A tyrosine on one strand of the target, a DUF1934 domain-containing protein from Lactobacillales, stands among leucine, methionine and phenylalanine side chains, with acidic residues nearby. The binder directed at this site is a nanobody. All structures and binding changes described here come from computation, and none has been observed experimentally.

The target sequence, possibly a single domain of the protein, is MKLTIETVLSQGGETMKQRMLADATRLRKDSGFVLSYVEEETNTRVKIEVNTTEATPQVTLHRQGDVRSQMDFHHTKATKGIYELGAGRQMHFEIRTKQVHLEETEEMVLLVLEYQLFQQKQLITSSLVTFQLQIKENV

The starting nanobody is QVQLVESGGGLVQAEGSLRLSCLVSGDVVEPLIQGWYRQAPGKQREFVARIVASGKKHYADSVRGRFTISKDNSKKTLYLQMGSLQPEDTAVYYCRLLSLRDYWGQGTQVTVSS

Residues are numbered sequentially along each chain, not by an antibody scheme. Each variant makes one replacement in the incumbent, the best binder so far, and is compared with it.

## R101H

R101H, in CDR3, leaves predicted binding essentially unchanged. The arginine lies against Q11 and T125 on the target's strands, and histidine keeps these contacts while also reaching I124. A full positive charge appears dispensable here, but the starting design remains the incumbent.

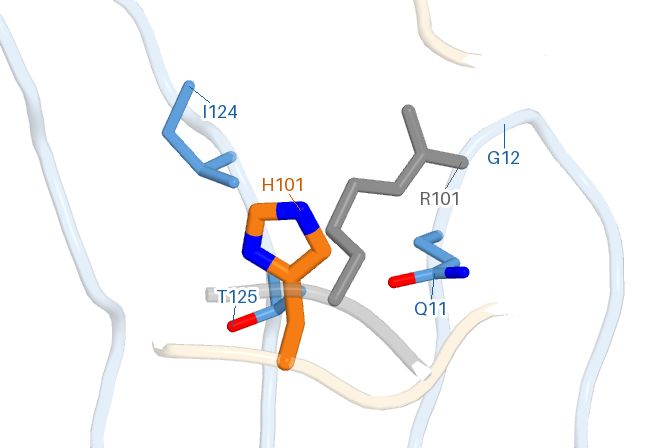
R101H beside target Q11, I124 and T125, with the old side chain in gray, the new in orange and target residues in blue. Throughout, dashed lines are the polar contacts of just the one model drawn; only those that persist from model to model count as bonds in the text.

## L32Y

The CDR1 replacement L32Y is computed to be unfavorable. Leucine rests against the target's tyrosine, Y83, whereas the variant cannot be placed reliably on the target. The larger ring may not fit, although no new contacts are available to confirm this.

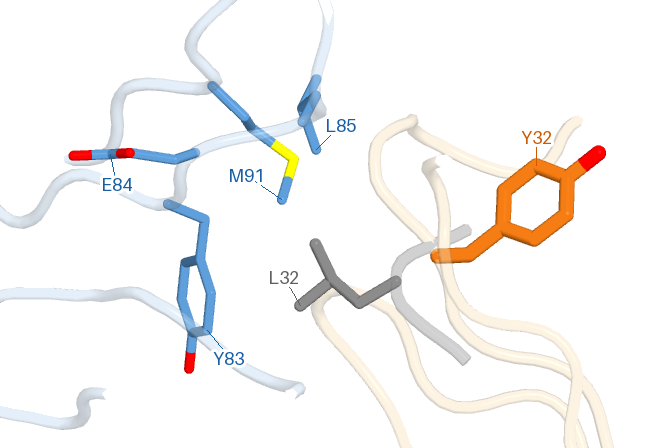
L32Y laid onto the earlier pose, with target Y83, E84, L85 and M91.

## R50L

R50L, in CDR2, is predicted to destabilize the complex. Arginine forms a salt bridge with target D66 and a hydrogen bond to the backbone of E41. Leucine can supply neither, which plausibly explains why no dependable pose emerges.

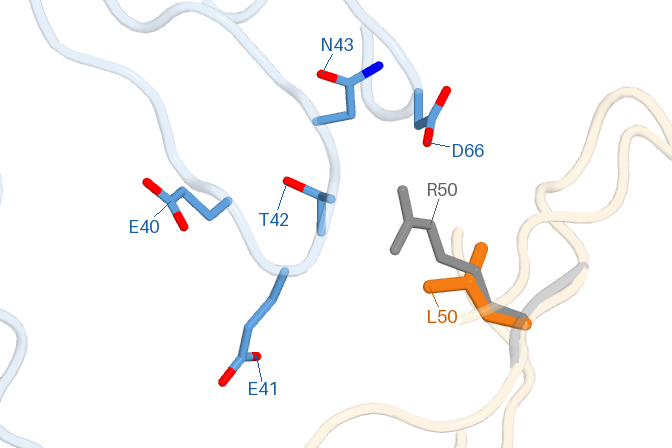
R50L laid onto the earlier pose, with target E41, T42, N43 and D66.

## A53L

With A53L, the modelled interface deteriorates. The CDR2 alanine sits against target L85, and the variant's binding geometry is uncertain. Although leucine suits a hydrophobic neighbor chemically, there may be room for little more than a methyl group.

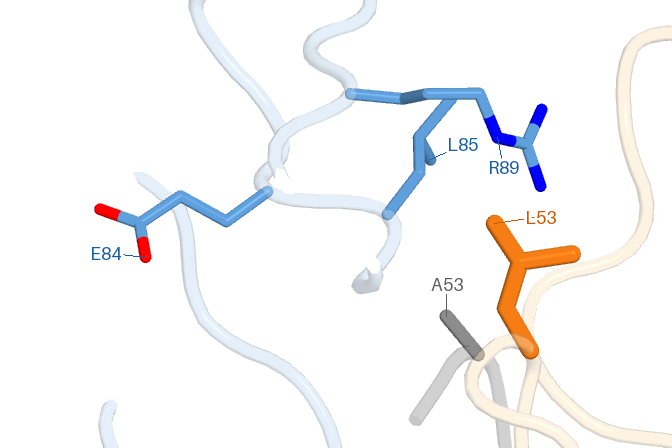
A53L with target E84, L85 and R89.

## L100M

L100M is computed to be neutral. This CDR3 leucine nestles among target Y83, M91, F93 and I124, and methionine retains them while extending to L117. The nonpolar patch seems to accept either side chain, and leucine stays.

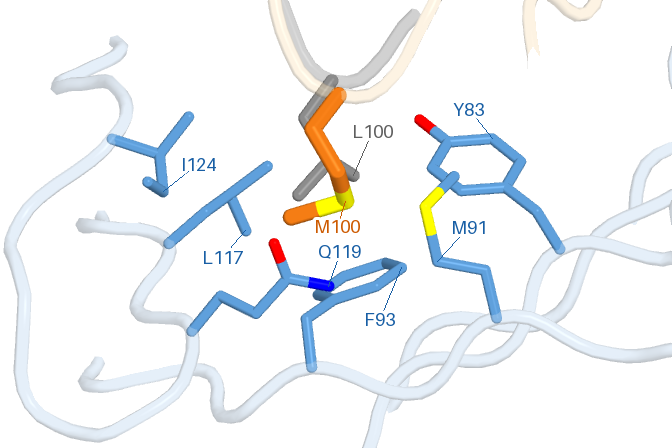
L100M among target Y83, M91, F93, L117 and I124.

## R101W

R101W brings neither a predicted gain nor a loss. Tryptophan keeps target Q11, leaves T125 and spreads over L9, S10, E14, T15 and M16. A broader footprint does not by itself improve the design.

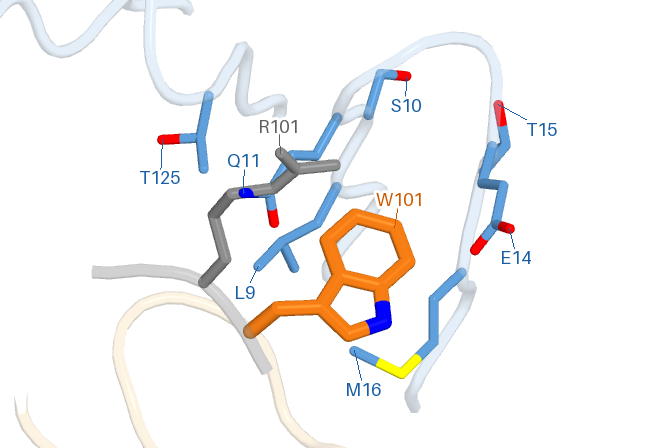
R101W with target L9, Q11, E14, M16 and T125.

## R101Y

The R101Y variant is about as good a predicted binder as the incumbent. Tyrosine preserves the arginine's contacts with target Q11 and T125 and adds L9 and M16. This strand surface appears to accommodate rings without rewarding them.

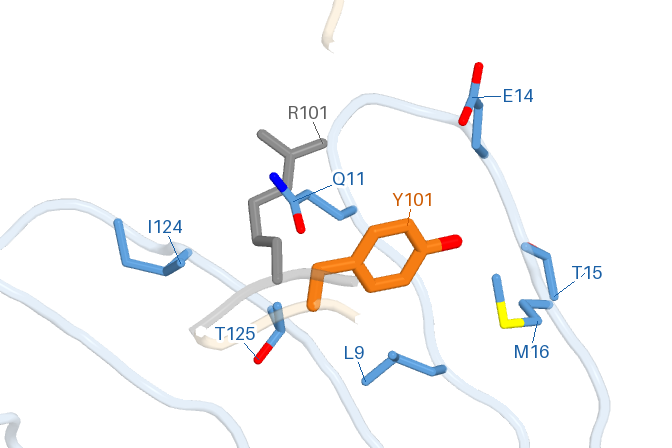
R101Y with target L9, Q11, M16 and T125.

## V52Y

V52Y, in CDR2, leaves the modelled interface no better or worse. Valine touches target D66; tyrosine also meets V67 in the same loop and hydrogen-bonds to the backbone of T42, while binder K56 gains a salt bridge with D66. Why these additions yield no advantage is unclear, and valine is retained.

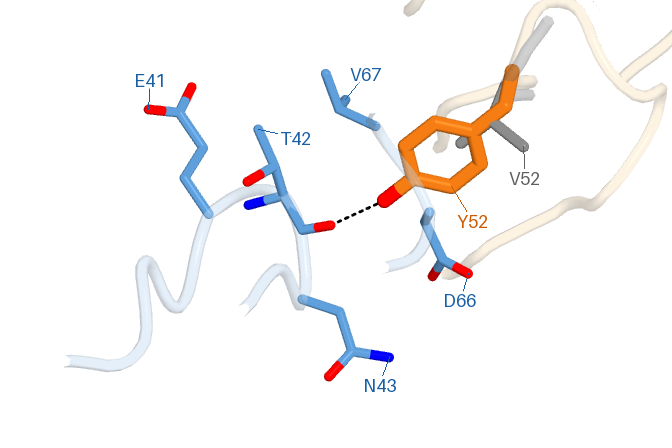
V52Y with target T42, D66 and V67.

## R50M

R50M gives a predicted loss, with no trustworthy pose. Methionine approaches arginine in length but cannot replace its bonds to target D66 and the E41 backbone. Together with R50L, this suggests that the charged, hydrogen-donating tip is what matters.

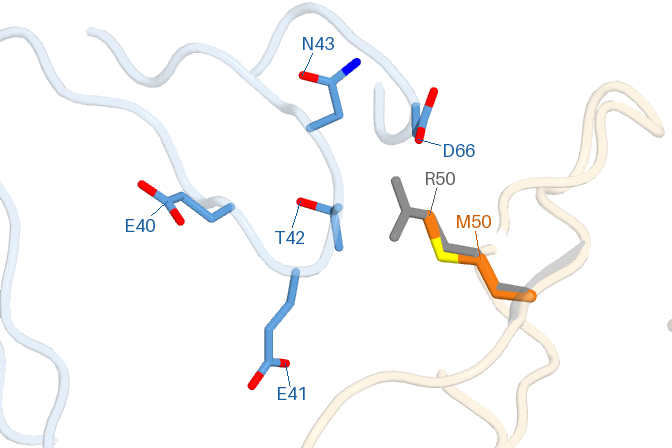
R50M laid onto the earlier pose, with target E41, T42, N43 and D66.

## L32T

The L32T variant is a poorer predicted binder, and its placement is unresolved. Threonine is shorter and more polar than the leucine that meets target Y83. Since tyrosine also fares worse, the position probably favors a medium-sized nonpolar side chain.

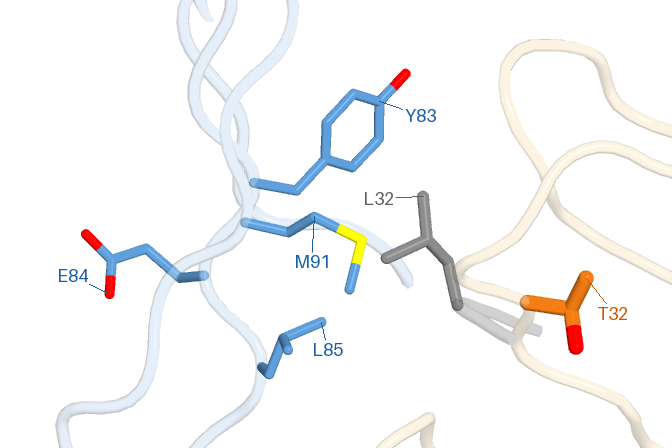
L32T with target Y83, E84, L85 and M91.

## E30I

E30I, in CDR1, produces a large predicted gain. Glutamate lies against target L85 and forms a salt bridge with R89; isoleucine gives up the bridge but contacts Y83 and M91 as well as L85. Binder V29 also takes over target I124 from binder L100. Covering this hydrophobic patch with a nonpolar group seems worth more than the ion pair at its edge. The variant becomes the incumbent.

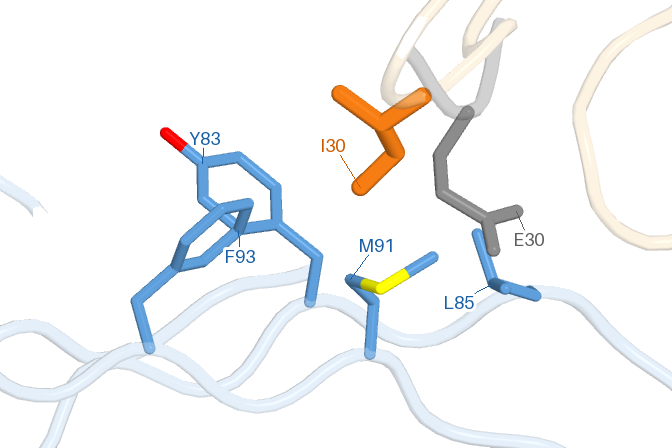
E30I with target Y83, L85, M91 and F93, the old binder laid onto the new pose.

## R101V

For R101V, the computed effect is unfavorable. In the present incumbent, the arginine forms a salt bridge with target E14 and leans on M16. Valine loses the bridge and touches T7, L9, M16 and Q18.

The wider interface shifts too. Binder I30 trades target L85 for F93, binder L100 trades Y83 for L9, and binder D27 gains a backbone hydrogen bond to Q11. The short, branched side chain may draw the binder away from its better hydrophobic contacts.

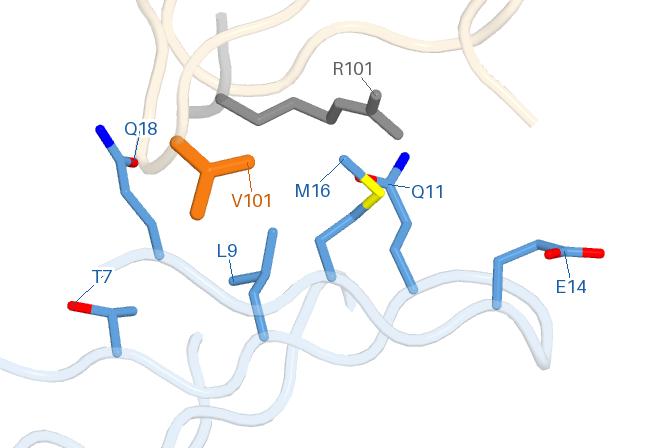
R101V with target T7, L9, E14, M16 and Q18.

## S54A

S54A makes no appreciable difference to predicted binding and is not kept. Serine and alanine alike only graze target L85 and G86, so this CDR2 hydroxyl probably contributes little.

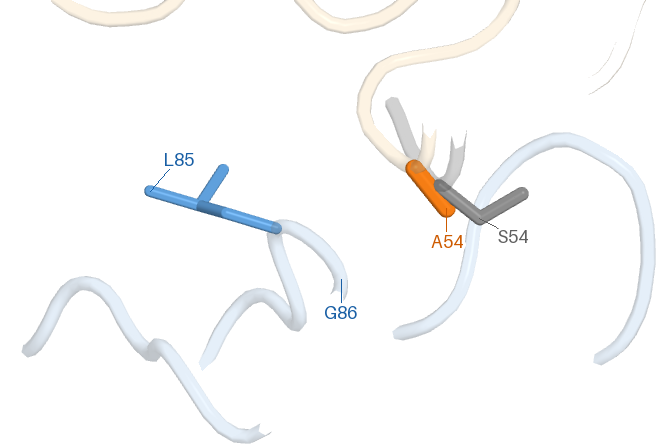
S54A near target L85 and G86.

## K56R

The computed effect of K56R is negligible. Neither side chain holds a persistent contact with the target from this CDR2 position, and the exchange conserves charge. Lysine remains.

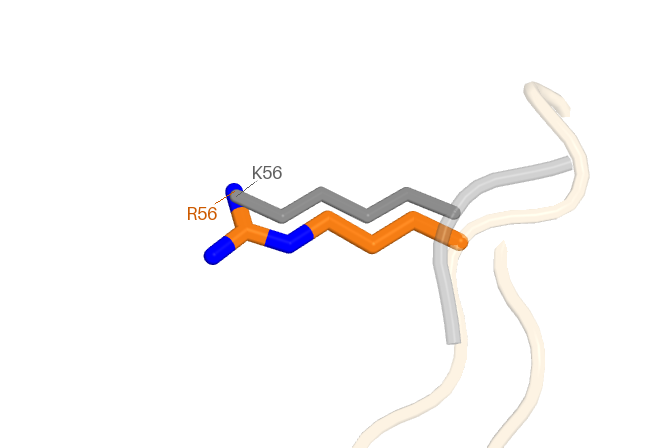
K56R, with no target residue close enough to be drawn.

## L98F

With L98F, in CDR3, the modelled interface holds level. Leucine merely brushes target T42 and V67, whereas phenylalanine settles against V67. The closer contact is apparently too minor to displace the incumbent.

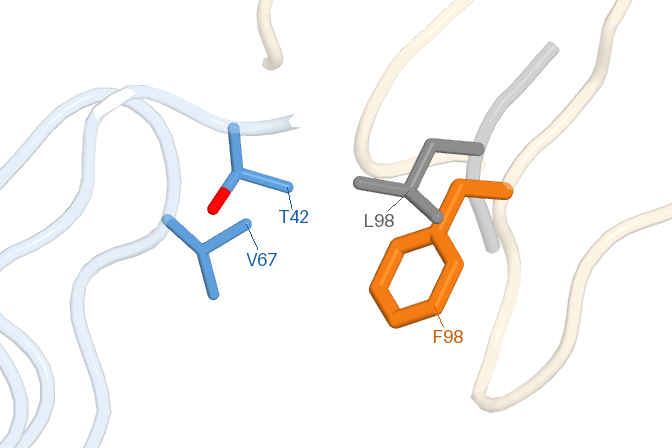
L98F with target T42 and V67.

## P31V

P31V is predicted to stabilize the complex. The CDR1 proline has no lasting target contact, and valine only skims target L85, so contacts hardly explain the gain. Removing proline's backbone constraint might help the flanking I30 and L32 to seat themselves, but this is conjecture. The replacement joins E30I in the incumbent.

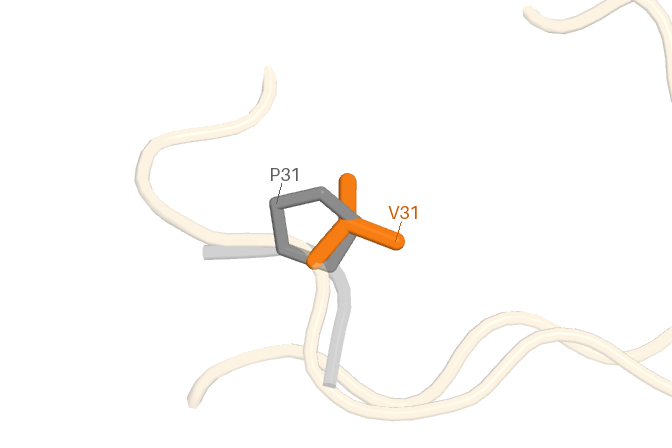
P31V, with no target residue close enough to be drawn.

## R101M

R101M is on a par with the incumbent in predicted binding and is not adopted. Methionine forfeits the salt bridge with target E14 but lies along L9, Q11, E14, T15 and M16. The loss with valine is therefore unlikely to reflect charge alone; side-chain length or shape fits the series better.

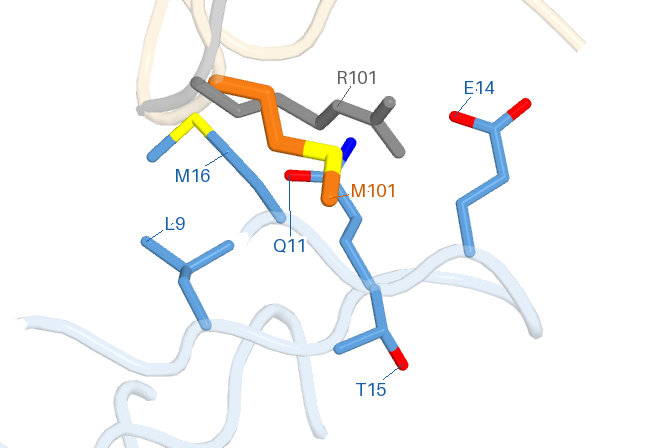
R101M with target L9, Q11, E14, T15 and M16.

## What the predictions favor

The best design carries E30I and P31V. It is a far better predicted binder than the start, although its modelled interface is only moderately certain.

Its sequence is QVQLVESGGGLVQAEGSLRLSCLVSGDVVIVLIQGWYRQAPGKQREFVARIVASGKKHYADSVRGRFTISKDNSKKTLYLQMGSLQPEDTAVYYCRLLSLRDYWGQGTQVTVSS

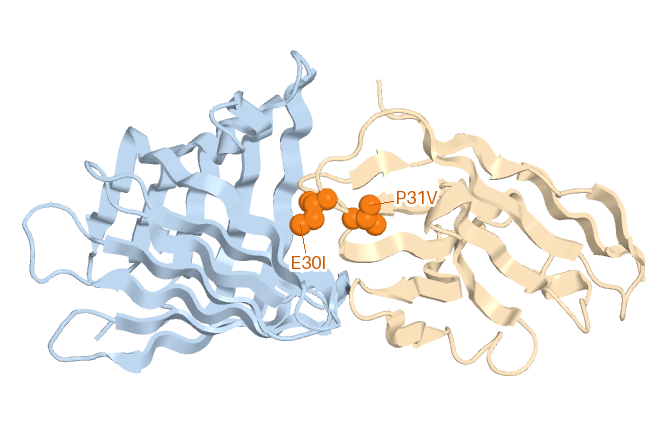
The final complex, with the target in pale blue, the binder in pale orange and side chains that differ from the start as orange spheres.

The predictions favor nonpolar coverage of the target's strands around Y83. Binder I30 meets Y83, L85 and M91, V29 meets F93 and I124, and L32 spans Y83 and V67. Binder L100, where methionine also serves, meets Y83, F93, L117 and T125. Valine is preferred to proline at binder position 31, and alanine to leucine at position 53, beside target L85.

The acidic side of the site calls for complementary polar groups. Binder R50 and H58 engage target D66, and binder R96 pairs with E41, though only R50 is tested by replacement. Binder position 101 tolerates long or aromatic side chains, charged or not.

The choices computed to be worth avoiding in the binder are glutamate at 30, tyrosine or threonine at 32, nonpolar substitutes at 50, leucine at 53 and valine at 101. Extra contacts at 52, 98 and 101 bring no predicted gain; what this target appears to reward most is a close nonpolar fit around Y83, with the salt bridge to D66 preserved.